Design review of a nanobody against a Sphingomicrobium DUF4402 protein

The starting design is a 116-residue nanobody that sits across strands and loops of its target, a DUF4402 domain-containing protein from Sphingomicrobium. Binding has not been measured; every structure and effect described here is a computed prediction.

Target sequence: MQLRNLFATLSLAGALFAAPGEASAQGKSQGAKVKVKVLKPLSLTSLQDLDFGTVAVPTIASPVTISIGQDGTLDCPAPLACSGVAMPALYNVKGSKEAAVIVTIVANDLVNPIDGSRLAFTPDGPDRIQLPNNGNKGLDFAVGGAIRIEPDSSGDYEGTIEVVVDYE

Starting nanobody: QVQLQESGGGLVQAGGSLRLSCAASGNVDGLFFMGWYRQAPGKEREFVAGIAGNLELYADSVKGRFTISRDNAKNTVYLQMNSLKPEDTAVYYCAAKKPNTKEGYWGQGTQVTVSS

Predicted structure:
């Protein structure tokens, strides 16, 4: 690019009468501050899968919904019977202290891999979290959800939860 | 294997308090969840409270009355039960789980009886 001044030194050797230099180095100067905020990369770790345990389903005439809240509360209404240690999904997120983080959660229906049947699933997690100032330990958060149990359901069902975190 | 031993159950009048303890022993490395379930006569076992990682979890029926705490050095979880009601009468079971395992560990239970 431009190196205009380096050359004035290859001055013309033959000029008898150099024209007066008119170039003035004085101009108006105005400063501006350079600002940047550098954030640590977000780190997201899965600590625990969402697990409803075992659900005993008697003959039912219409669908019944079971749910786990972000607080771990299992709602297993009659006539269903739930057993085992049910757990919400748990994640740890790390990043810049005190920064706000937007949480986006997408999930699929649960599928029985043996017969291909599906149960509707709706995730339940935070939309936004605030990272603490705690020496890079980050923040744990929970994602629960609801399953619509259909009549005549049986077997093991699995699905996926995709959690995406971004700085606000 | 993990062994869970509950203690602190008993008889108490309504409005009273009890503190349950559950000590884990054996292969306790990697225990992620420790907590409490309860089963009243003729009812299904239900979740009460627990700690998973750094999160405290409470059933709606006990929020504000019960407090869960954990001593990781002793692999022990405590349940402070305040403002007890007759409806809290149940056998209280300690439960523990390693992350993403299908099997949980259970204690033998401790009776809590709240008289009116």

Numbering runs sequentially along each chain, with no antibody scheme. In CDR1, F32 rests against the target's L47, Q48 and L90, and F33 against its V85 and M87. In CDR2, the backbone of N54 hydrogen-bonds to target D140, L55 leans on the same aspartate, and L57 meets target D71.

In CDR3, K97 forms a salt bridge with target D51 and a hydrogen bond to the backbone of V85, while N100 hydrogen-bonds with target Q48 and D49. From the framework, W106 covers target G84 and V85, and D60 lies near the like charge of target D71. Each step is compared with the parent, the best design so far.

Step 1 makes the edit T101N in CDR3, where the threonine only grazes target D51. It is computed to be unfavorable, and the parent stays. The variant has no reliable predicted pose, and so faint an original contact does not explain the loss.

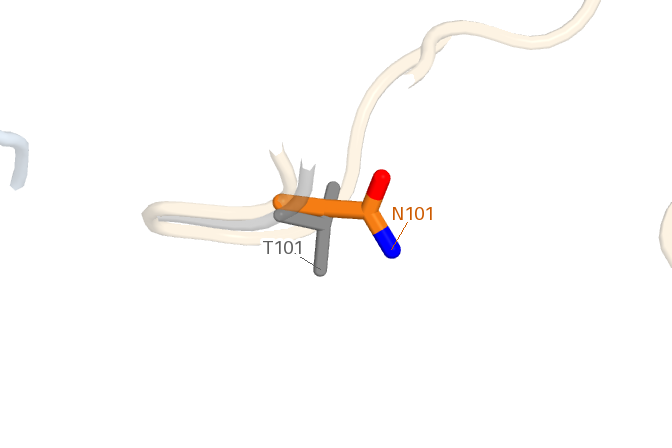
T101N, with the old side chain gray and the new one orange; target residues, blue in close-ups, are too distant to appear here. Here and below, any dashes link polar atoms that lie close in one sampled model; the discussion ignores those that don't recur across predictions.

Step 2, F32W, enlarges the ring that lies against target L47, Q48 and L90. The computed effect is strongly unfavorable, and the edit is dropped. The nanobody can no longer be placed with confidence, possibly because the indole is too bulky for a site that accommodates a phenyl ring.

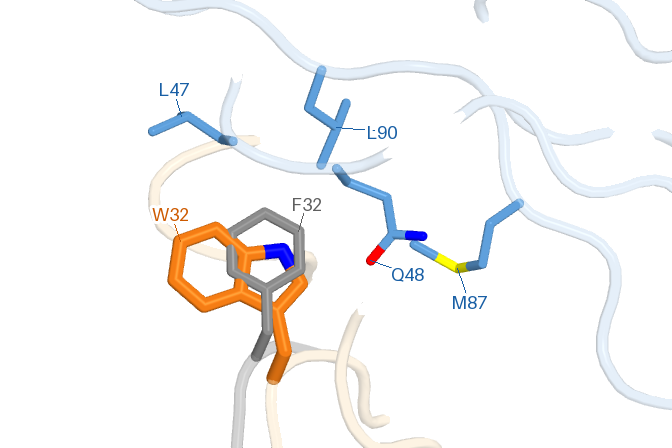
F32W beside target L47, Q48, M87 and L90.

Step 3 is A52L+N54S in CDR2. A52 has only marginal contact with target M87 and L90, and N54 bonds through its backbone to target D140. The pair is computed to be unfavorable and is set aside. With no dependable pose, the cost cannot be assigned to either the larger leucine or the shorter serine.

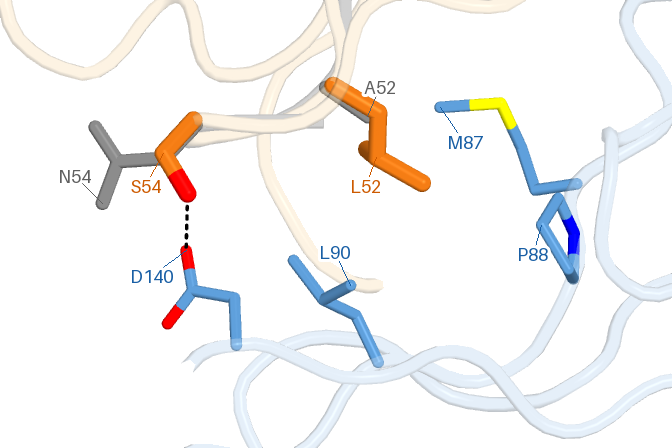
A52L+N54S with target M87, P88, L90 and D140.

In step 4, L55F+K97A replaces the leucine resting on target D140 and the lysine linking target D51 and V85. The prediction is strongly unfavorable, so the parent stands. No clear pose emerges. Alanine can make neither of the lysine side chain's polar bonds, a plausible cause, though the new ring may also contribute.

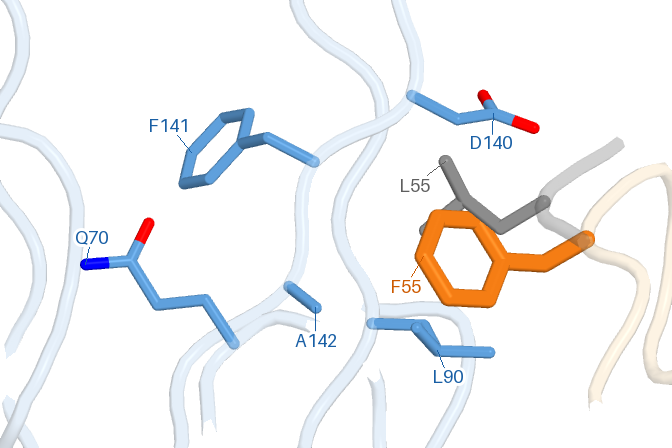
L55F among target Q70, L90, D140, F141 and A142.

Step 5, F32L+K97N, changes the ring on target L47, Q48 and L90 together with the lysine paired with target D51. This is computed to be unfavorable and is not kept. The pose is uncertain. Leucine offers less flat surface than phenylalanine, and asparagine lacks lysine's reach and charge; either could matter.

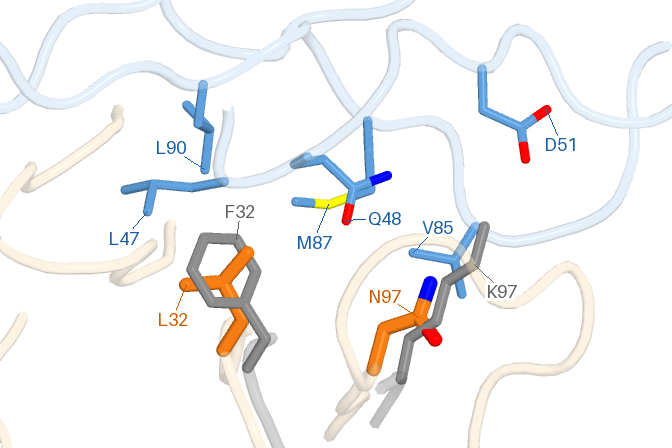
F32L+K97N with target L47, Q48, D51, V85, M87 and L90.

Step 6 introduces P99R in CDR3, where proline just brushes target L47 and Q48. The edit is computed to be favorable, and the variant becomes the parent. R99 lies against target L47 and hydrogen-bonds to the backbone of S46 and L47. Arginine's length and hydrogen-bond donors probably let it use main-chain carbonyls that proline cannot, and removing proline may also relax the loop.

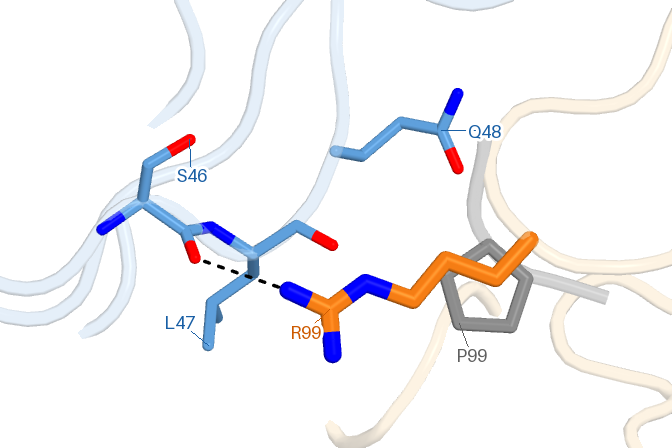
P99R next to target S46, L47 and Q48.

Step 7 is F32I+N100F. In this parent, F32 touches target L47, Q48, M87 and L90, and N100 hydrogen-bonds to target Q48 and the D49 backbone. The computed result is strongly unfavorable, and neither edit is retained. There is no trustworthy pose, but losing a flat ring at one position and a hydrogen-bonding amide at the other could weaken both footholds around target Q48.

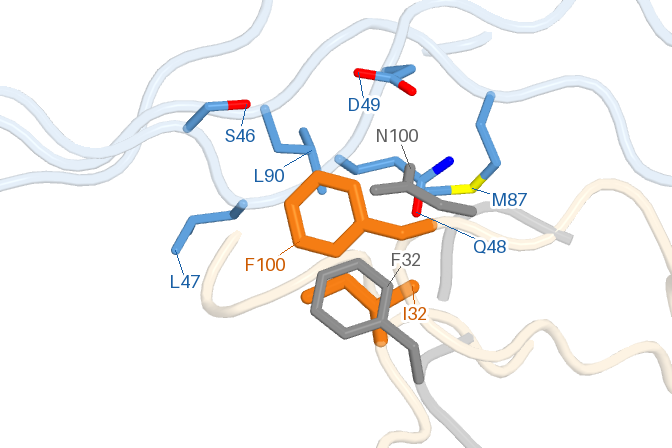
F32I+N100F with target S46, L47, Q48, D49, M87 and L90.

Step 8 combines A52L+K102R. A52 scarcely reaches target M87 and L90, and K102 has no persistent partner. Together the edits are computed to be strongly favorable, and both join R99 in the parent. L52 packs against target Q48, P88 and L90, R102 forms a salt bridge with target D156, and L55 leaves target D140. Better filling near the nonpolar residues and the added charge pair may both help. A52L also appears in step 3, so that loss may reflect N54S or the different parent.

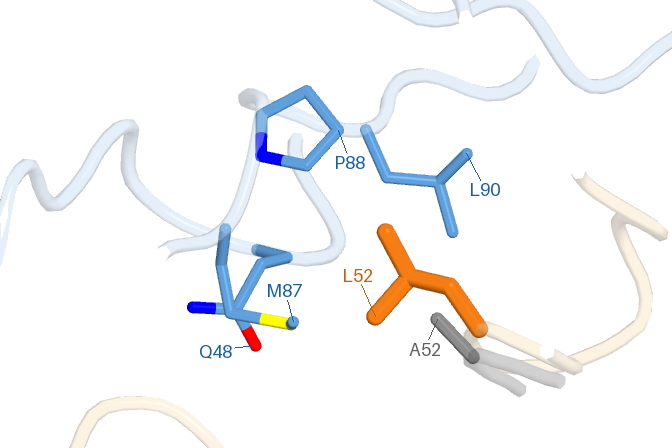
A52L among target Q48, M87, P88 and L90.

Step 9, F32W+R102H, alters the ring on target L47, Q48 and L90 and the arginine paired with target D156. It is strongly unfavorable in the computation, leaving the parent unchanged. W32 keeps target L47 and hydrogen-bonds to Q48 but loses L90. H102 trades the salt bridge for hydrogen bonds to target D51 and T54 and contact with G53. Step 2 makes the tryptophan a likely contributor, without clearing the histidine.

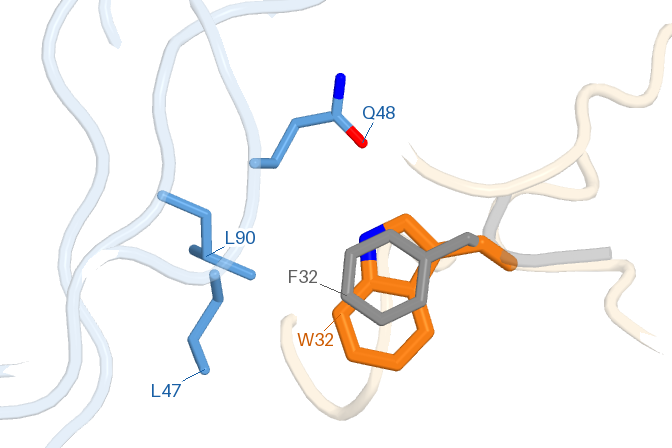
F32W against target L47, Q48 and L90.

In step 10, L52I swaps the leucine on target Q48, P88 and L90 for its isomer. This is computed to be strongly unfavorable, and leucine stays. I52 touches target M87, P88 and L90, while the binder's R102 switches its salt bridge from target D156 to D51. Branching next to the backbone may fit poorly here, although the contacts alone do not account for so large a loss.

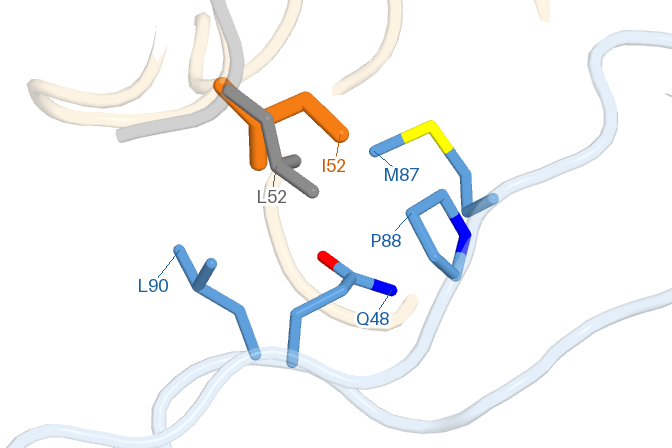
L52I with target Q48, M87, P88 and L90.

Step 11, L52Y+T101A, changes that same leucine and the threonine that skims target D51. The computed outcome is favorable, and both edits pass into the parent. Y52 lies on target M87, P88 and L90, while A101 still hardly meets D51. Elsewhere, F32 exchanges target L47 for M87, L55 moves from target L90 to D140, and R102 loses its bridge to target D156. An aromatic face may suit this patch of methionine, proline and leucine, but its share cannot be separated from that of T101A.

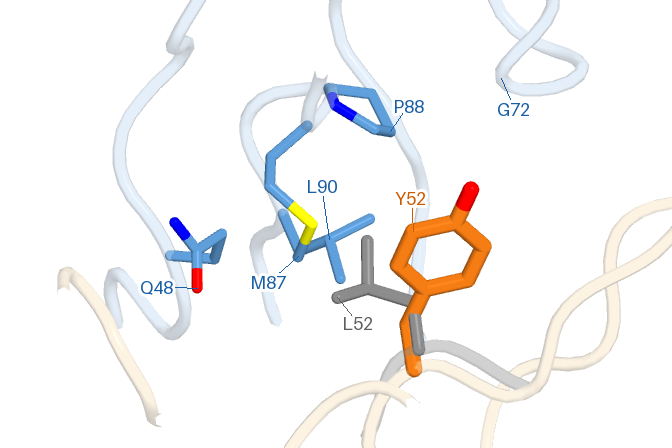
L52Y among target Q48, G72, M87, P88 and L90.

Step 12, F33G, removes the side chain lying over target V85 and M87. The edit is computed to be strongly unfavorable and is discarded. No convincing pose remains. The ring probably buries these nonpolar loop residues, and glycine may also make CDR1 more flexible.

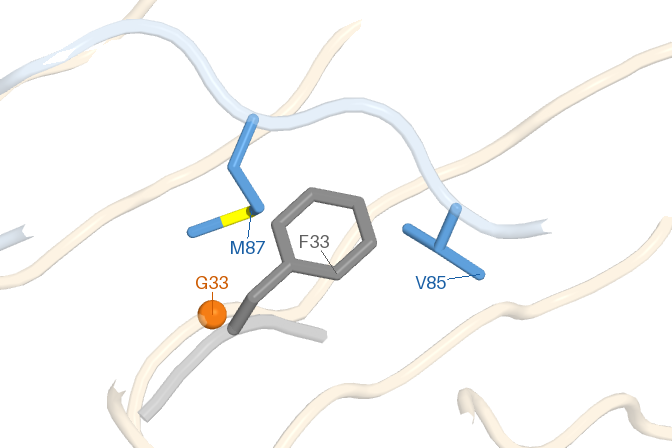
F33G beside target V85 and M87.

Step 13 is K97L. The lysine pairs with target D51, bonds to the V85 backbone and lies along V85 and M87. The prediction comes out strongly unfavorable, so lysine is retained. L97 touches only target M87, and the binder's framework F47 loses target T73. A hydrocarbon side chain preserves some packing but apparently cannot replace the charged tip.

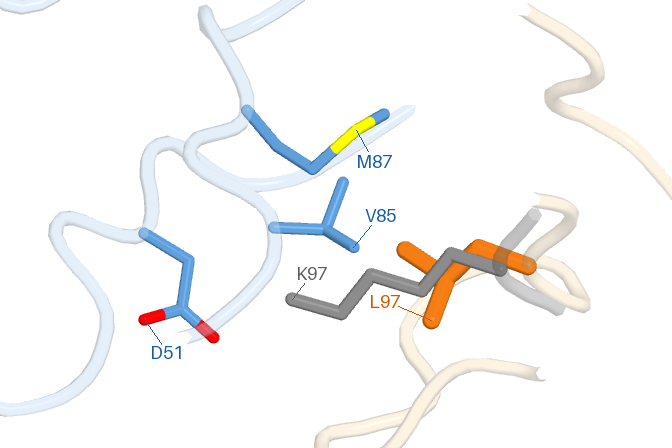
K97L with target D51, V85 and M87.

Step 14, F33S+N100T, replaces the ring on target V85 and M87 and the asparagine bonded to target Q48 and D49. Computed to be strongly unfavorable, the pair is not carried forward. The pose is unresolved. As step 12 suggests, losing the ring could be enough, so the effect of threonine remains open.

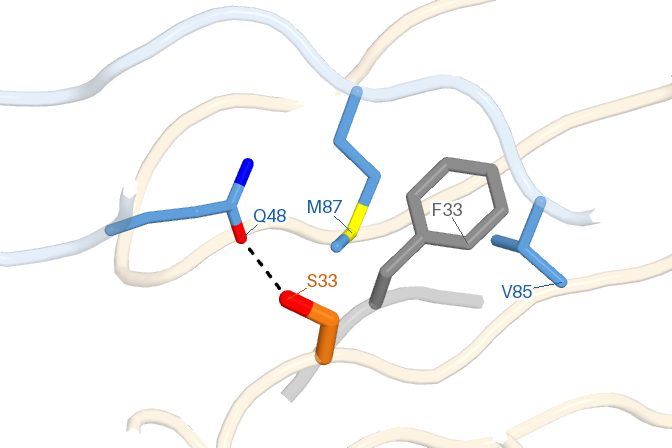
F33S near target Q48, V85 and M87.

In step 15, R99Y+N100T changes the arginine bonded to the backbone of target L47 and the asparagine bonded to target Q48 and D49. The computed effect is strongly unfavorable, and the parent holds. No pose is well defined. A rigid tyrosine and a short, branched threonine may be unable to reproduce this run of hydrogen bonds, though neither edit is tested alone.

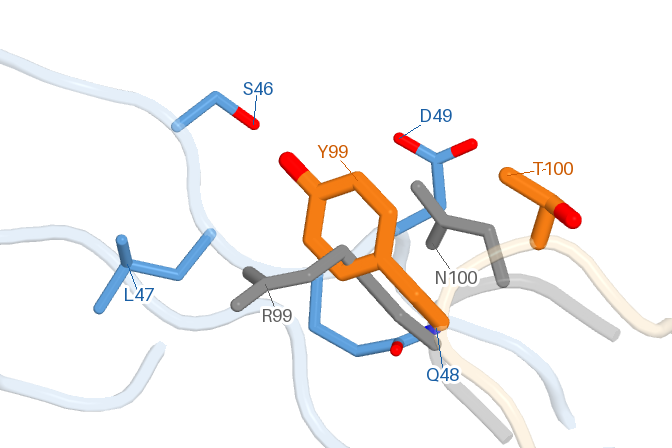
R99Y+N100T along target S46, L47, Q48 and D49.

Step 16, F33V+R99A, shortens the residue covering target V85 and M87 and the one reaching the backbone of target L47. This combination is computed to be strongly unfavorable and is dropped. The nanobody's placement is again doubtful. Valine probably covers less of the patch than a ring does, and alanine has no side-chain donor; either loss could contribute.

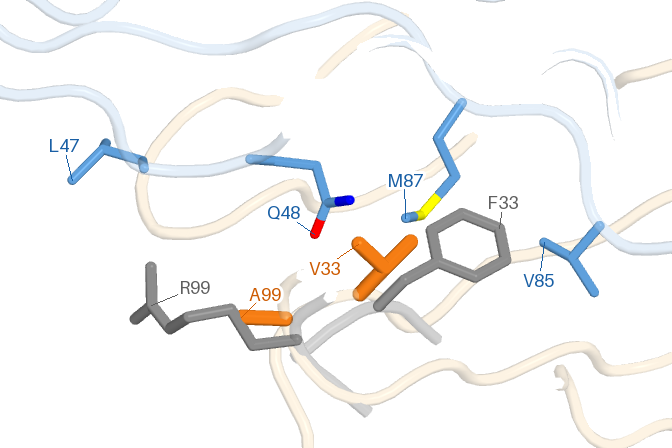
F33V+R99A with target L47, Q48, V85 and M87.

Step 17 applies L55F+K97G to the leucine on target D140 and the lysine on target D51, V85 and M87. The result is computed to be unfavorable, and the parent is kept. The pose shifts, with G97 making no lasting contact and F55 settling among target Q70, G72, P88, L90 and A142. The binder's Y37 gains hydrogen bonds to the target backbone at G84 and A86, while F32 loses target M87 and F47 loses target G72 and T73. The new contacts may partly offset the missing lysine.

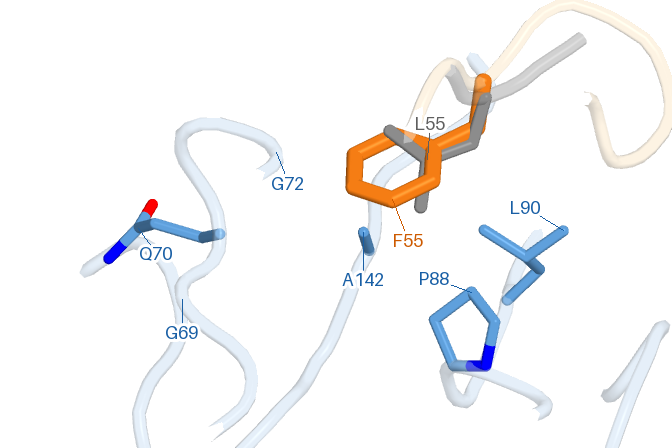
L55F, with the old binder laid onto the new pose, near target G69, Q70, G72, P88, L90 and A142.

Step 18 makes K97A alone, trimming the side chain that engages target D51, V85 and M87. It is computed to be strongly unfavorable, and the parent remains. A97 holds no stable contact with the target. Alongside K97L, this suggests that the position depends on lysine's reach and positive charge.

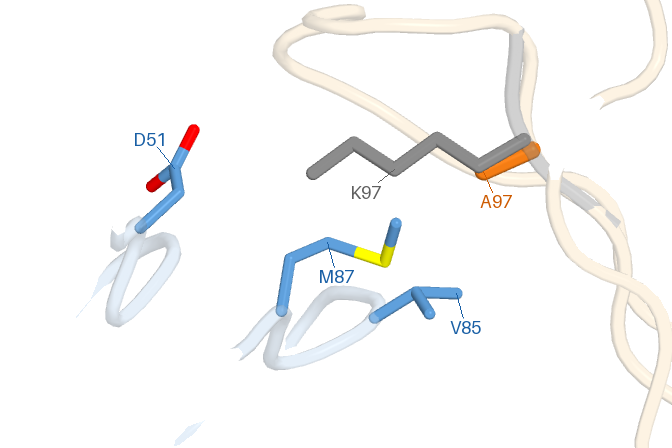
K97A beside target D51, V85 and M87.

The best design in the series is the parent from step 11, which differs from the start by A52Y+P99R+T101A+K102R. It is computed to be far more favorable than the start, and its interface is predicted with confidence.

Final nanobody: QVQLQESGGGLVQAGGSLRLSCAASGNVDGLFFMGWYRQAPGKEREFVAGIYGNLELYADSVKGRFTISRDNAKNTVYLQMNSLKPEDTAVYYCAAKKRNAREGYWGQGTQVTVSS

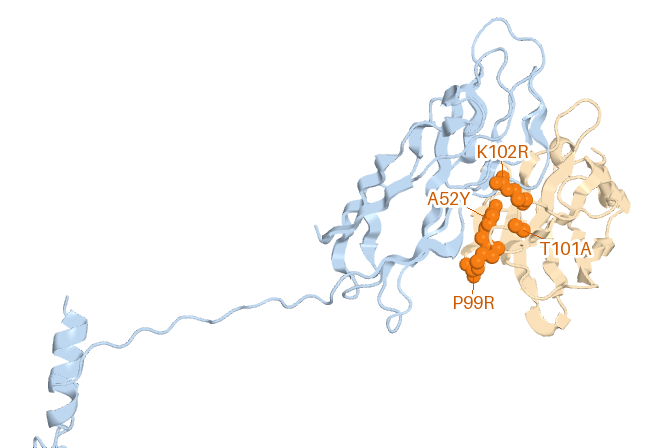
The whole final complex, with the target pale blue, the nanobody pale orange and the side chains that differ from the start as orange spheres.

The predictions favor a binder that covers the target's nonpolar V85, M87, P88 and L90 with aromatic rings. That means phenylalanine at binder positions 32 and 33 and, at 52, tyrosine or else leucine, each of which gains only alongside another edit. Binder F47, L55, L57 and W106 supply the surrounding contacts, although none is tested alone.

Beside that patch, the predictions favor long, positively charged donors: lysine at binder position 97 for target D51 and the V85 backbone, and arginine at 99 for the backbone of target L47. Asparagine at 100 appears to suit target Q48 and D49, though it is only ever changed in pairs. The case for binder A101 and R102 is less clear, since neither makes a firm contact in the final model.

On the binder, the predictions argue against tryptophan at 32, loss of the ring at 33, isoleucine at 52, a neutral residue at 97 and asparagine at 101. Shape seems to matter as much as hydrophobicity on this surface, where even an isomer can carry a large predicted cost.